Design review of a nanobody against PAX-interacting protein 1

The starting design was a 121-residue nanobody, modelled with its CDR3 lying along PAX-interacting protein 1 from Lepeophtheirus salmonis. The target sequence may represent one domain of that protein.

Target: MYLILQGKTFYITPETPPSWKKIKSIVELAGGEVENNRRKDLKQIKELNKPGCDPQYIIITCEPDLHLVTDVLKAKIGVYNAEFVLSAVMKNKMDFDLSRSITTV

Starting nanobody: QVQLQESGGGLVQAGGSLRLSCAASGRTFNIAQMGWYRQAPGKERELVATITEGGVEKYADSVRGRFTIARDNAKNTVYLQMNSLNPEDTAVYYCNAIQKRGGRYTGNSYWGQGTQVTVSS

Co-folded model of the target and the binder:
């Protein structure tokens, strides 16, 4: 059986609702790996999250924590709120990639 | 696309006050956070203060109690009231706005050109 988040690595910022621990548990149950510390090497993250491919390294954050990820946002790396990721788990369907759909516009 | 226009910078004597403003224009829906960052010569850009659409404020320790961030959601404008200024506050101050689109923040972070604040002794 293939889990919807298998092969994906997540970082979750501290104040992300409903709680860091609950989000970590849901992500892990769906097959994802959660790291306690954000990776600092933006080149490494960009290699994992190539344009046109599903992201392999995902940051989950919230509005009070957005100051913690401005460098990642500048690098255009995948950064989402928890509702986006949890909704995808509930639907058993992930669509992270708006850029893949752009090729036909 | 969101454009940010900063104003209110200038030269002020130590102990004085300034008020910075930053207005967002363009496609300004769902601006989740606005904030101020600053960069002194030879130093990295650092957080000064942020405020969410819901009014949650954060401050750097060095400005807590002296600076106040405020936001007018209807005008998509953020303000930074700077009191009790000292020469260490001298820097270029940058406005930042971050939009949320369908649960995504990527590609939706915008920066102003910066406004110079100079505090003389």
């Amino acid at each position: 059986m293939y889990l919807i988040l298998q092969g994906k690595t997540f970082y979750i910022t501290p104040e992300t609702p409903p709680s860091w621990k609950k989000i970590k548990s849901i992500v892990e149950l769906a097959g994802g790996e959660v790291e306690n510390n954000r990776r600092k090497d933006l080149k490494q993250i960009k290699e994992l999250n190539k344009p046109g491919c599903d992201p392999q390294y995902i940051i989950i954050t919230c509005e009070p924590d957005l100051h913690l990820v401005t460098d990642v946002l500048k690098a255009k790396i995948g950064v989402y709120n928890a509702e986006f990721v949890l909704s995808a788990v509930m639907k058993n369907k992930m669509d992270f990639d708006l850029s893949r759909s752009i090729t036909t516009v | 696309q969101v454009q940010l226009q900063e104003s209110g910078g200038g030269l002020v004597q130590a102990g004085g006050s300034l008020r910075l403003s930053c207005a967002a224009s363009g496609r300004t829906f769902n601006i989740a956070q606005m904030g101020w960052y600053r960069q002194a010569p030879g130093k990295e850009r650092e957080l000064v203060a942020t405020i969410t659409e819901g009014g949650v404020e954060k401050y750097a320790d060095s400005v807590r109690g002296r600076f106040t961030i405020a936001r007018d959601n209807a005008k998509n404008t953020v303000y930074l009231q700077m009191n009790s200024l000292n020469p260490e506050d001298t820097a270029v101050y940058y406005c930042n706005a971050i939009q949320k689109r369908g649960g995504r923040y990527t590609g939706n972070s915008y920066w102003g050109q910066g406004t110079q604040v100079t505090v003389s002794s």

All structures and effects on binding were computed, not measured, and reflect how a structure prediction model judged the interface. Residues are numbered sequentially along each chain, without an antibody numbering scheme.

In CDR3, Gly103 and Tyr105 made backbone hydrogen bonds with target Asn81 and Val79, while Thr106 bonded to the backbone of target Ile77 and Val79. Binder Ile98 rested against target Leu66 and Leu73. CDR1 and CDR2 met the target helix bearing Glu63, Pro64 and His67. Binder Lys58 and Lys100 formed salt bridges with target Glu15 and Glu63, respectively.

Per the model, Gly103→Tyr in CDR3 probably boosted affinity over the starting design. The backbone bond to target Asn81 survived, and the new ring lay against target Asn81, Glu83, Phe84 and Ser87, hydrogen bonding to the serine. Covering surface that glycine could not reach plausibly explained the gain. This variant became the running best.

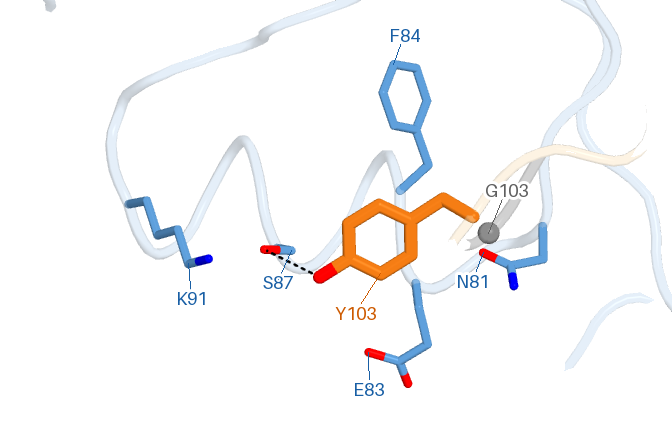
Gly103→Tyr, with the old residue in gray, the new side chain in orange and target Asn81, Glu83, Phe84 and Ser87 in blue. Here and below, any dashes link polar atoms that lie close in one sampled model; the text follows the consensus of the predictions, so the two can differ.

The complex bearing Thr52→Glu in CDR2 was predicted to be looser than with the running best. Threonine had touched target Glu63 and Pro64. Glutamate lost the proline and put a negative charge beside Glu63, which suggested repulsion. Binder Val56 and Lys58 also came away from that proline, and Thr52 was kept.

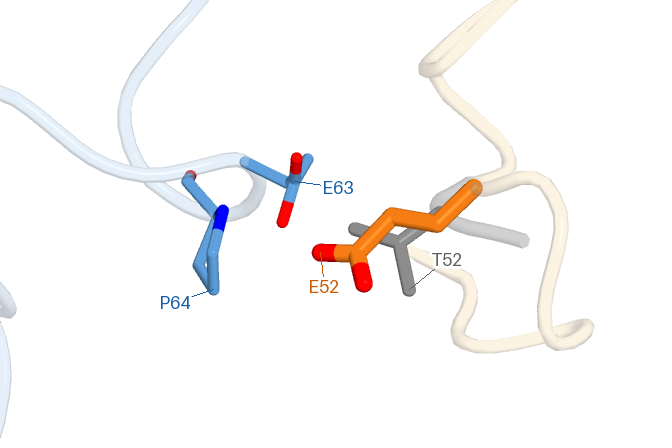
Thr52→Glu beside target Glu63 and Pro64.

Given Ala32→Tyr/Thr106→Lys/Ser109→Trp, the model expected greatly diminished binding. In a shifted pose, binder Trp109 spread across target Leu66, His67, Thr70 and Leu73, where serine had met only Leu73. However, Tyr32 in CDR1 lost alanine's contact with target Glu63, and Lys106 gave up threonine's bonds to the target backbone. No single mutation could be blamed, and none was retained.

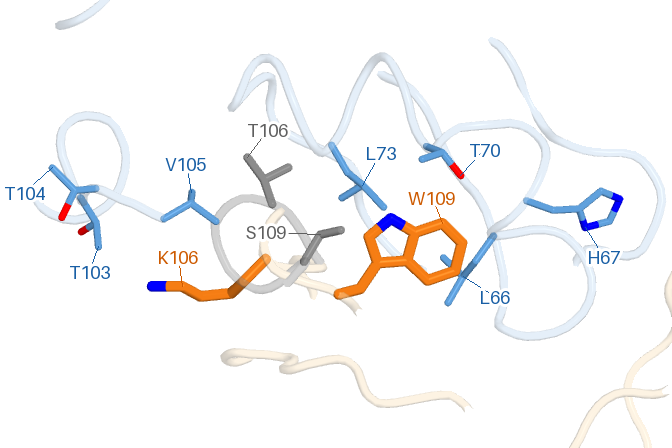
Thr106→Lys/Ser109→Trp with target Leu66, His67, Thr70 and Leu73.

According to the model, Tyr105→Trp in CDR3 probably lowered affinity sharply. Tryptophan kept the backbone bond and tyrosine's contacts with target Thr61, Leu66, Val79, Tyr80 and Asn81, adding Cys62 and Glu63. Elsewhere, binder Val56 left target Pro64, and binder Arg104 approached the like charge of target Arg100. The larger ring may have unsettled the surrounding fit despite touching more of the target.

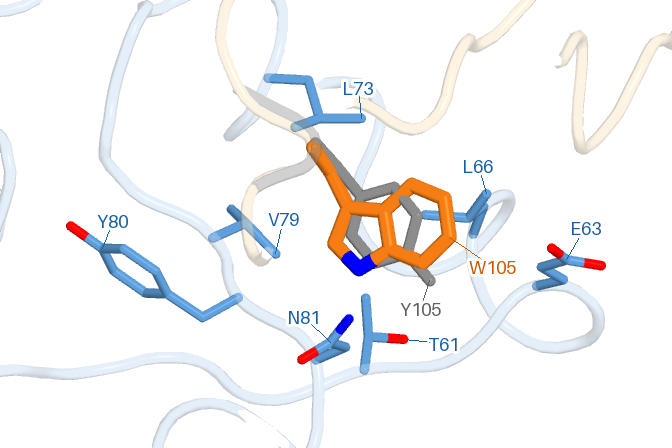
Tyr105→Trp among target Thr61, Glu63, Leu66, Val79, Tyr80 and Asn81.

The modelled complex with Thr50→Ser in CDR2 was likely about as tight as with the running best. Both side chains only grazed target His67, so removing the methyl group apparently cost little. Thr50 stayed.

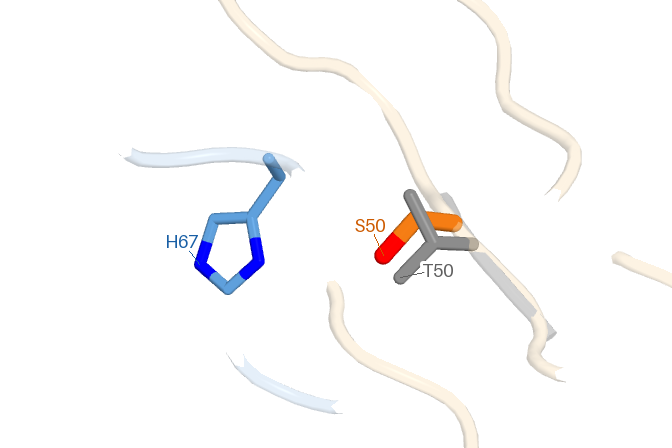
Thr50→Ser near target His67.

With Tyr103→Ile, binding was expected to diminish. Isoleucine preserved the backbone bond to target Asn81 and the contacts with Glu83 and Phe84, and it also reached target Tyr80 and Leu98. It neither touched nor hydrogen bonded to target Ser87, suggesting that tyrosine's length and hydroxyl suited this partly polar patch better than a branched hydrocarbon.

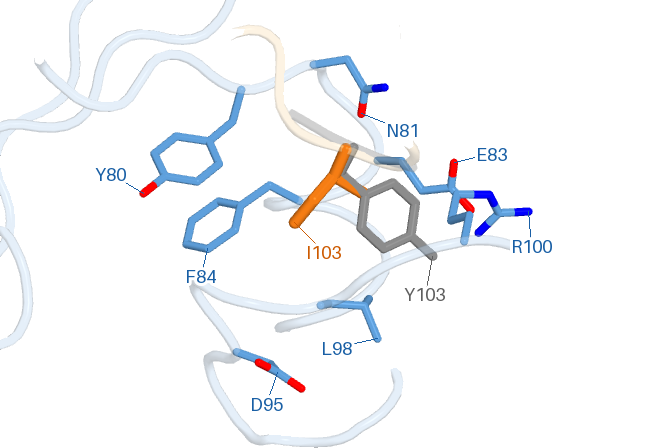
Tyr103→Ile with target Tyr80, Asn81, Glu83, Phe84 and Leu98.

The model indicated that Tyr105→Asp probably lowered affinity by a wide margin. It could not place this variant reliably, so there were no new contacts to interpret. A short, charged side chain was presumably a poor substitute for a ring lying against target Leu66, Val79 and Tyr80.

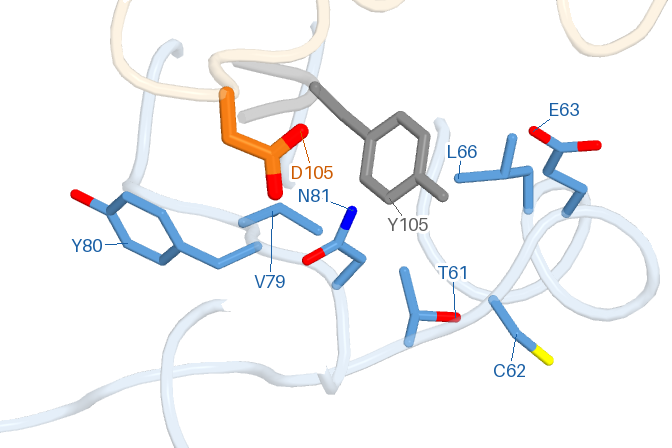
Tyr105→Asp laid onto the earlier design's pose, near target Thr61, Leu66, Val79 and Tyr80.

The complex carrying Tyr105→Leu was predicted to be much looser than with the running best. Its binding position was also uncertain. Leucine is hydrophobic but lacks tyrosine's flat ring and hydroxyl, so hydrophobicity alone seemed insufficient at this site.

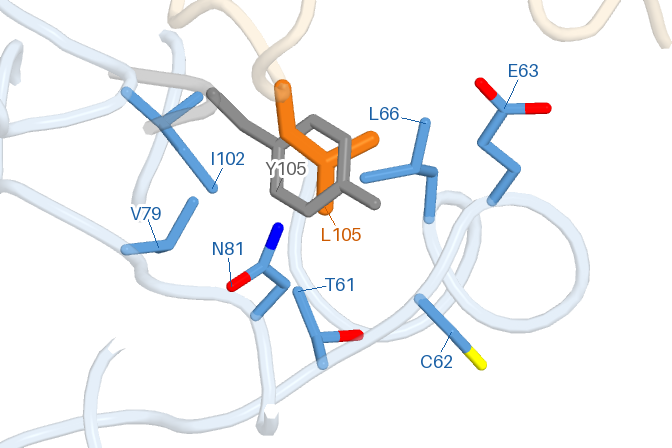
Tyr105→Leu with target Thr61, Glu63, Leu66, Val79 and Asn81.

Given Lys100→Arg in CDR3, the model expected improved binding. Lysine's salt bridge with target Glu63 disappeared, and arginine merely brushed target Asn81, so the contacts did not explain the gain. Arg100 joined Tyr103 in the running best.

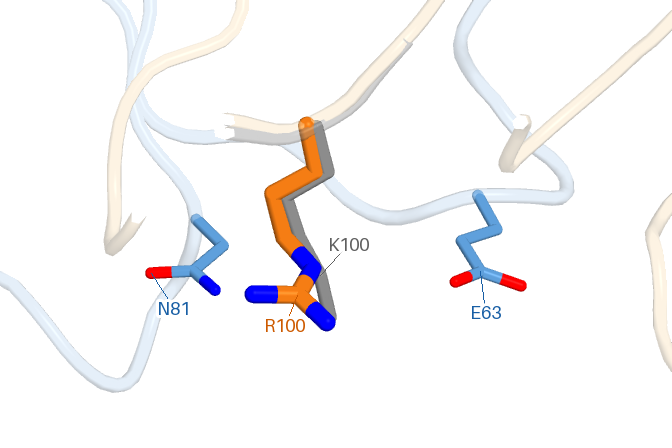
Lys100→Arg near target Glu63 and Asn81.

Per the model, Thr106→Leu probably reduced affinity. Threonine had nestled against target Lys76, Ile77 and Gly78 and bonded to the backbone of Ile77 and Val79. Leucine, larger and without a hydroxyl, made only glancing contact with target Leu73. That target loop seemed to suit a small polar neighbour, and a new salt bridge from binder Lys58 to target Asp65 did not make up the difference.

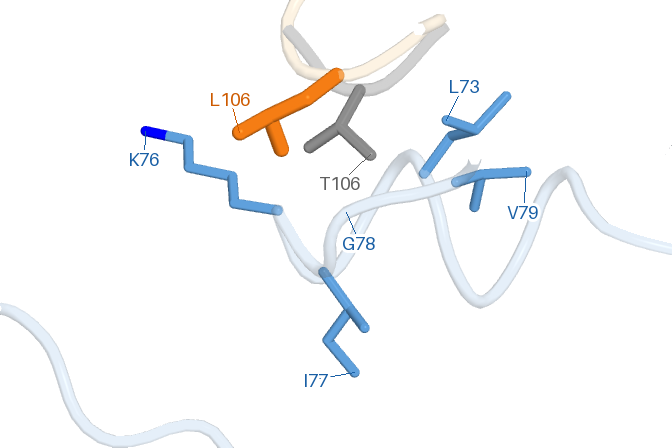
Thr106→Leu beside target Leu73, Lys76, Ile77, Gly78 and Val79.

With Lys58→His in CDR2, the computed complex was likely looser than with the running best. Histidine, shorter and mostly neutral, still met target His67 but lost the salt bridge to Glu15 and the contact with Pro64. Binder Thr106 also lost its bond to target Val79, so the cost may have been spread across the interface.

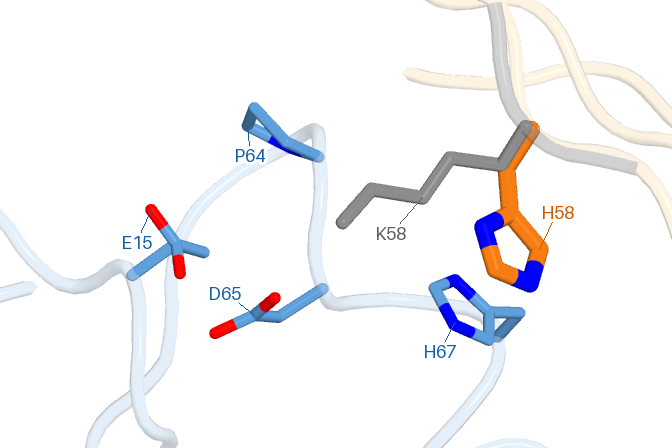
Lys58→His with target Glu15, Pro64, Asp65 and His67.

For Gln33→Glu/Arg104→Tyr/Ser109→Val, the model expected far weaker binding. The original residues had bonded to the backbone of target Glu63, touched target Tyr80 and touched target Leu73, respectively, but the variant had no dependable placement. An acid near target Glu63 may have been unfavorable, although its effect could not be separated from the other mutations.

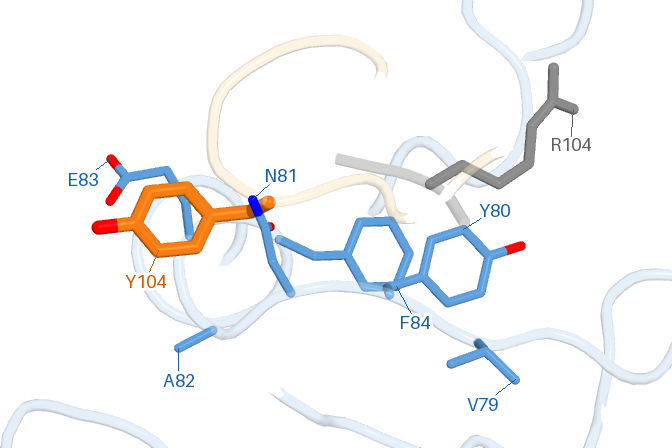
Arg104→Tyr laid onto the earlier design's pose, near target Tyr80, Asn81 and Phe84.

By the model's estimate, Arg104→Met in CDR3 probably left affinity about unchanged. Methionine kept arginine's contact with target Tyr80 and added target Ser99, while binder Tyr103 no longer pressed against target Ser87. The positive charge appeared dispensable, but with no clear gain Arg104 remained.

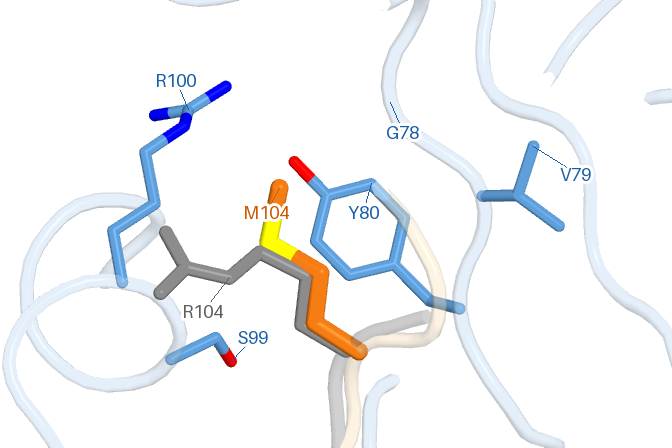
Arg104→Met with target Tyr80, Ser99 and Arg100.

The complex bearing Gly107→Met in CDR3 was predicted to be far looser than with the running best. Glycine had made no consistent target contact, and the variant could not be positioned with confidence. The contacts offered no explanation, though in this sequence the loop may have needed glycine's flexibility or small size.

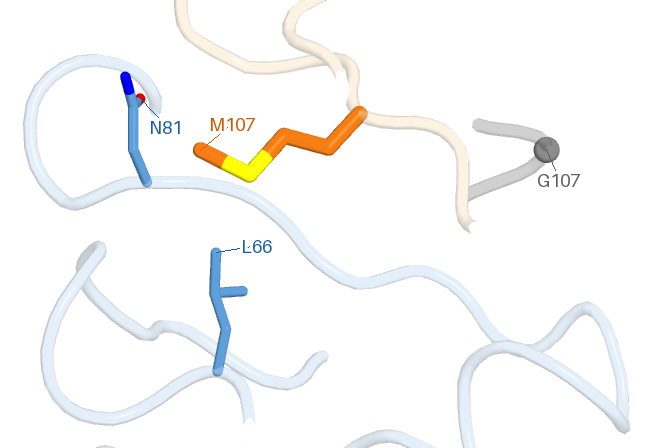
Gly107→Met laid onto the earlier design's pose, near target Leu66 and Asn81.

Given Gln33→Met/Gly107→Met/Ser109→Asp, the model expected stronger binding. The pose shifted, and binder Met107 lay along target Thr70, Leu73 and Lys74. Met33 in CDR1 lost glutamine's bond to the target Glu63 backbone but touched both Leu66 and His67, while binder Asp109 left target Leu73 and only skimmed Lys76. Binder Thr50 settled against target His67 as binder Leu47 withdrew from it.

The flexible, nonpolar methionines plausibly suited this helical surface. Since Met107 alone had been strongly disfavored, its effect evidently depended on one or both accompanying mutations, perhaps through the altered pose. All three were carried forward.

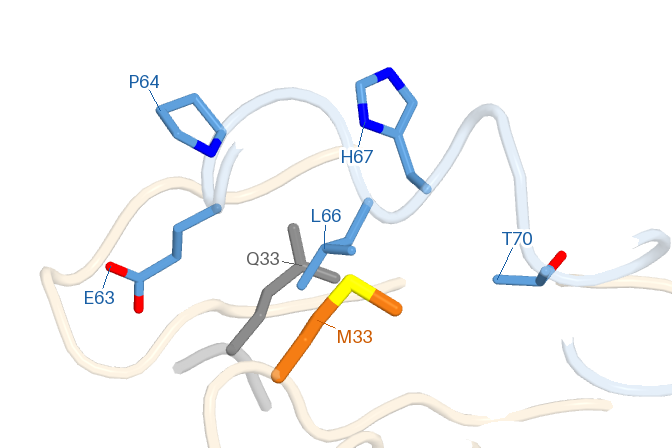
Gln33→Met with target Glu63, Pro64, Leu66, His67 and Thr70.

The model suggested that Thr106→Trp probably cut affinity severely. In the new running best, threonine only grazed target Leu73, yet replacing it left no trustworthy pose. Lost contacts could hardly explain this, but a poor tolerance for bulk would also fit the earlier leucine and lysine variants.

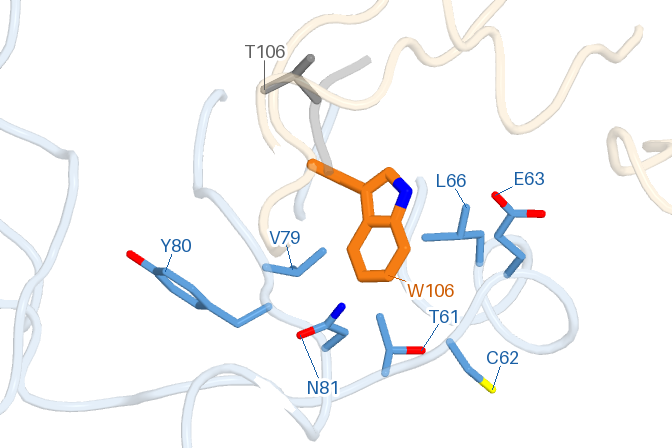
Thr106→Trp with target Thr61, Leu66, Val79, Tyr80 and Asn81.

The complex with Thr50→Tyr/Tyr103→Asn/Arg104→Tyr was computed to be much looser than with the running best. Binder Tyr50 added hydrogen bonds to target His67 and the Pro64 backbone, and binder Tyr104 reached beyond target Tyr80 to Leu98, Ser99 and Ile102. Binder Asn103 gained a bond to target Asn81 but lost Ser87. That loss echoed the isoleucine variant, although the cause was not isolated. The set was dropped despite its added contacts.

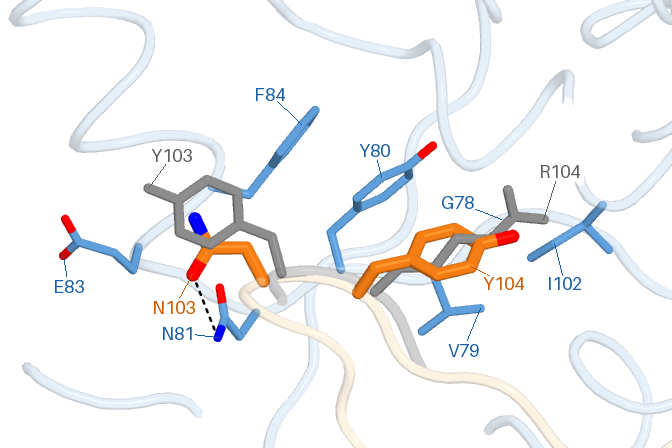
Tyr103→Asn/Arg104→Tyr with target Tyr80, Asn81, Glu83, Phe84 and Ile102.

With Gly102→Asp in CDR3, expected binding fell steeply. Glycine had only brushed target Asn81, and the variant's placement was unreliable, leaving the contacts uninformative. The loop may have needed a backbone shape that glycine adopts easily, or tolerated the added charge poorly.

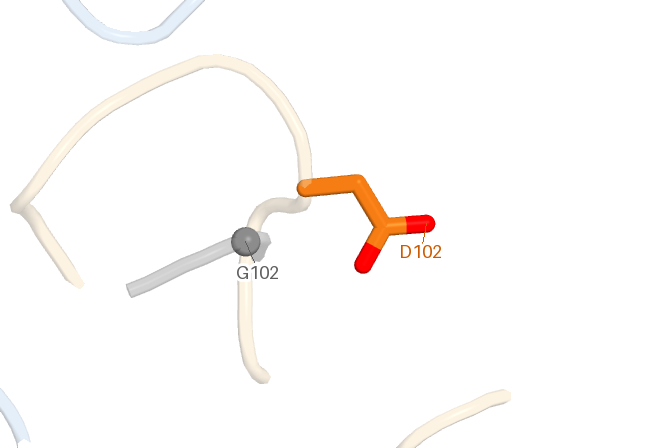
Gly102→Asp laid onto the earlier design's pose, with no target residue close enough to draw.

Per the model, Tyr105→His probably lowered affinity greatly. Tyrosine had been seated among target Thr61, Cys62, Leu66, Val79, Tyr80 and Asn81, whereas histidine yielded no convincing arrangement. Taken with tryptophan, aspartate and leucine, this smaller, more polar ring suggested a site closely matched to tyrosine's size and chemistry.

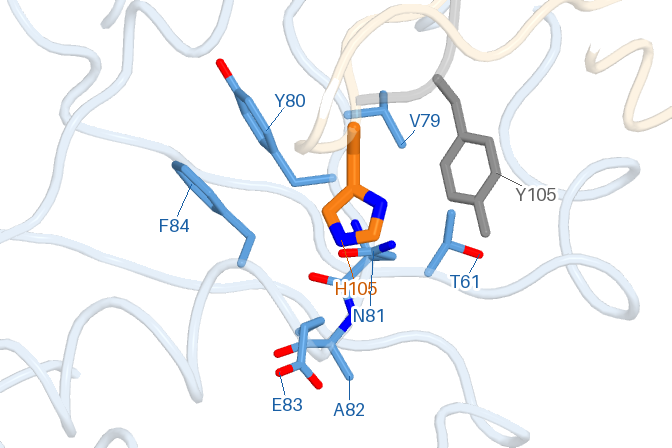
Tyr105→His laid onto the earlier design's pose, near target Thr61, Val79, Tyr80 and Asn81.

The best design overall carried Gln33→Met/Lys100→Arg/Gly103→Tyr/Gly107→Met/Ser109→Asp. It was predicted to bind far better than the starting nanobody, and its interface was modelled with confidence.

Final nanobody: QVQLQESGGGLVQAGGSLRLSCAASGRTFNIAMMGWYRQAPGKERELVATITEGGVEKYADSVRGRFTIARDNAKNTVYLQMNSLNPEDTAVYYCNAIQRRGYRYTMNDYWGQGTQVTVSS

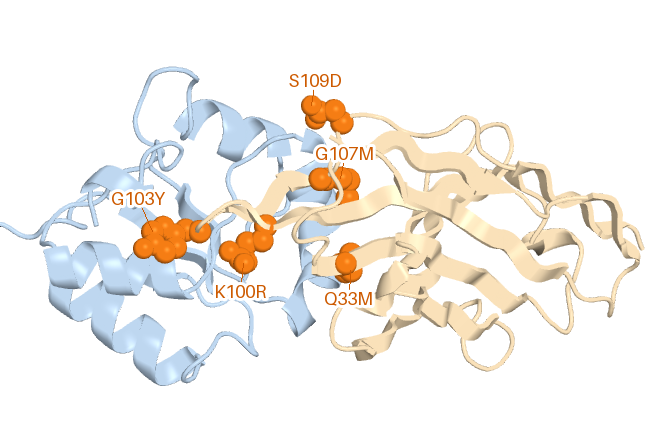
The whole final complex, with the target in pale blue, the binder in pale orange and side chains that differ from the start as orange spheres.

For this target, the predictions favored a CDR3 that paired its backbone with target Val79 and Asn81 and presented tyrosines at positions 103 and 105. Binder Tyr105 tolerated none of the replacements tried, and Tyr103 combined a ring against target Phe84 with a hydrogen bond to Ser87. Nonpolar side chains at binder positions 33, 98 and 107 covered the helical surface from target Leu66 to Lys74, although Met107 was favored only in the company of Met33 and Asp109. On the binder's periphery, arginine was preferred to lysine at 100 and lysine to histidine at 58, while serine at 50 and methionine at 104 were neutral in the earlier pose.

The predictions argued against an acid at binder position 52 beside target Glu63, larger residues in place of binder Thr106, and aspartate in place of binder Gly102. They also gave no reliable reward for simply touching more of the target, since several variants with larger aromatic side chains gained contacts while losing much of their predicted affinity.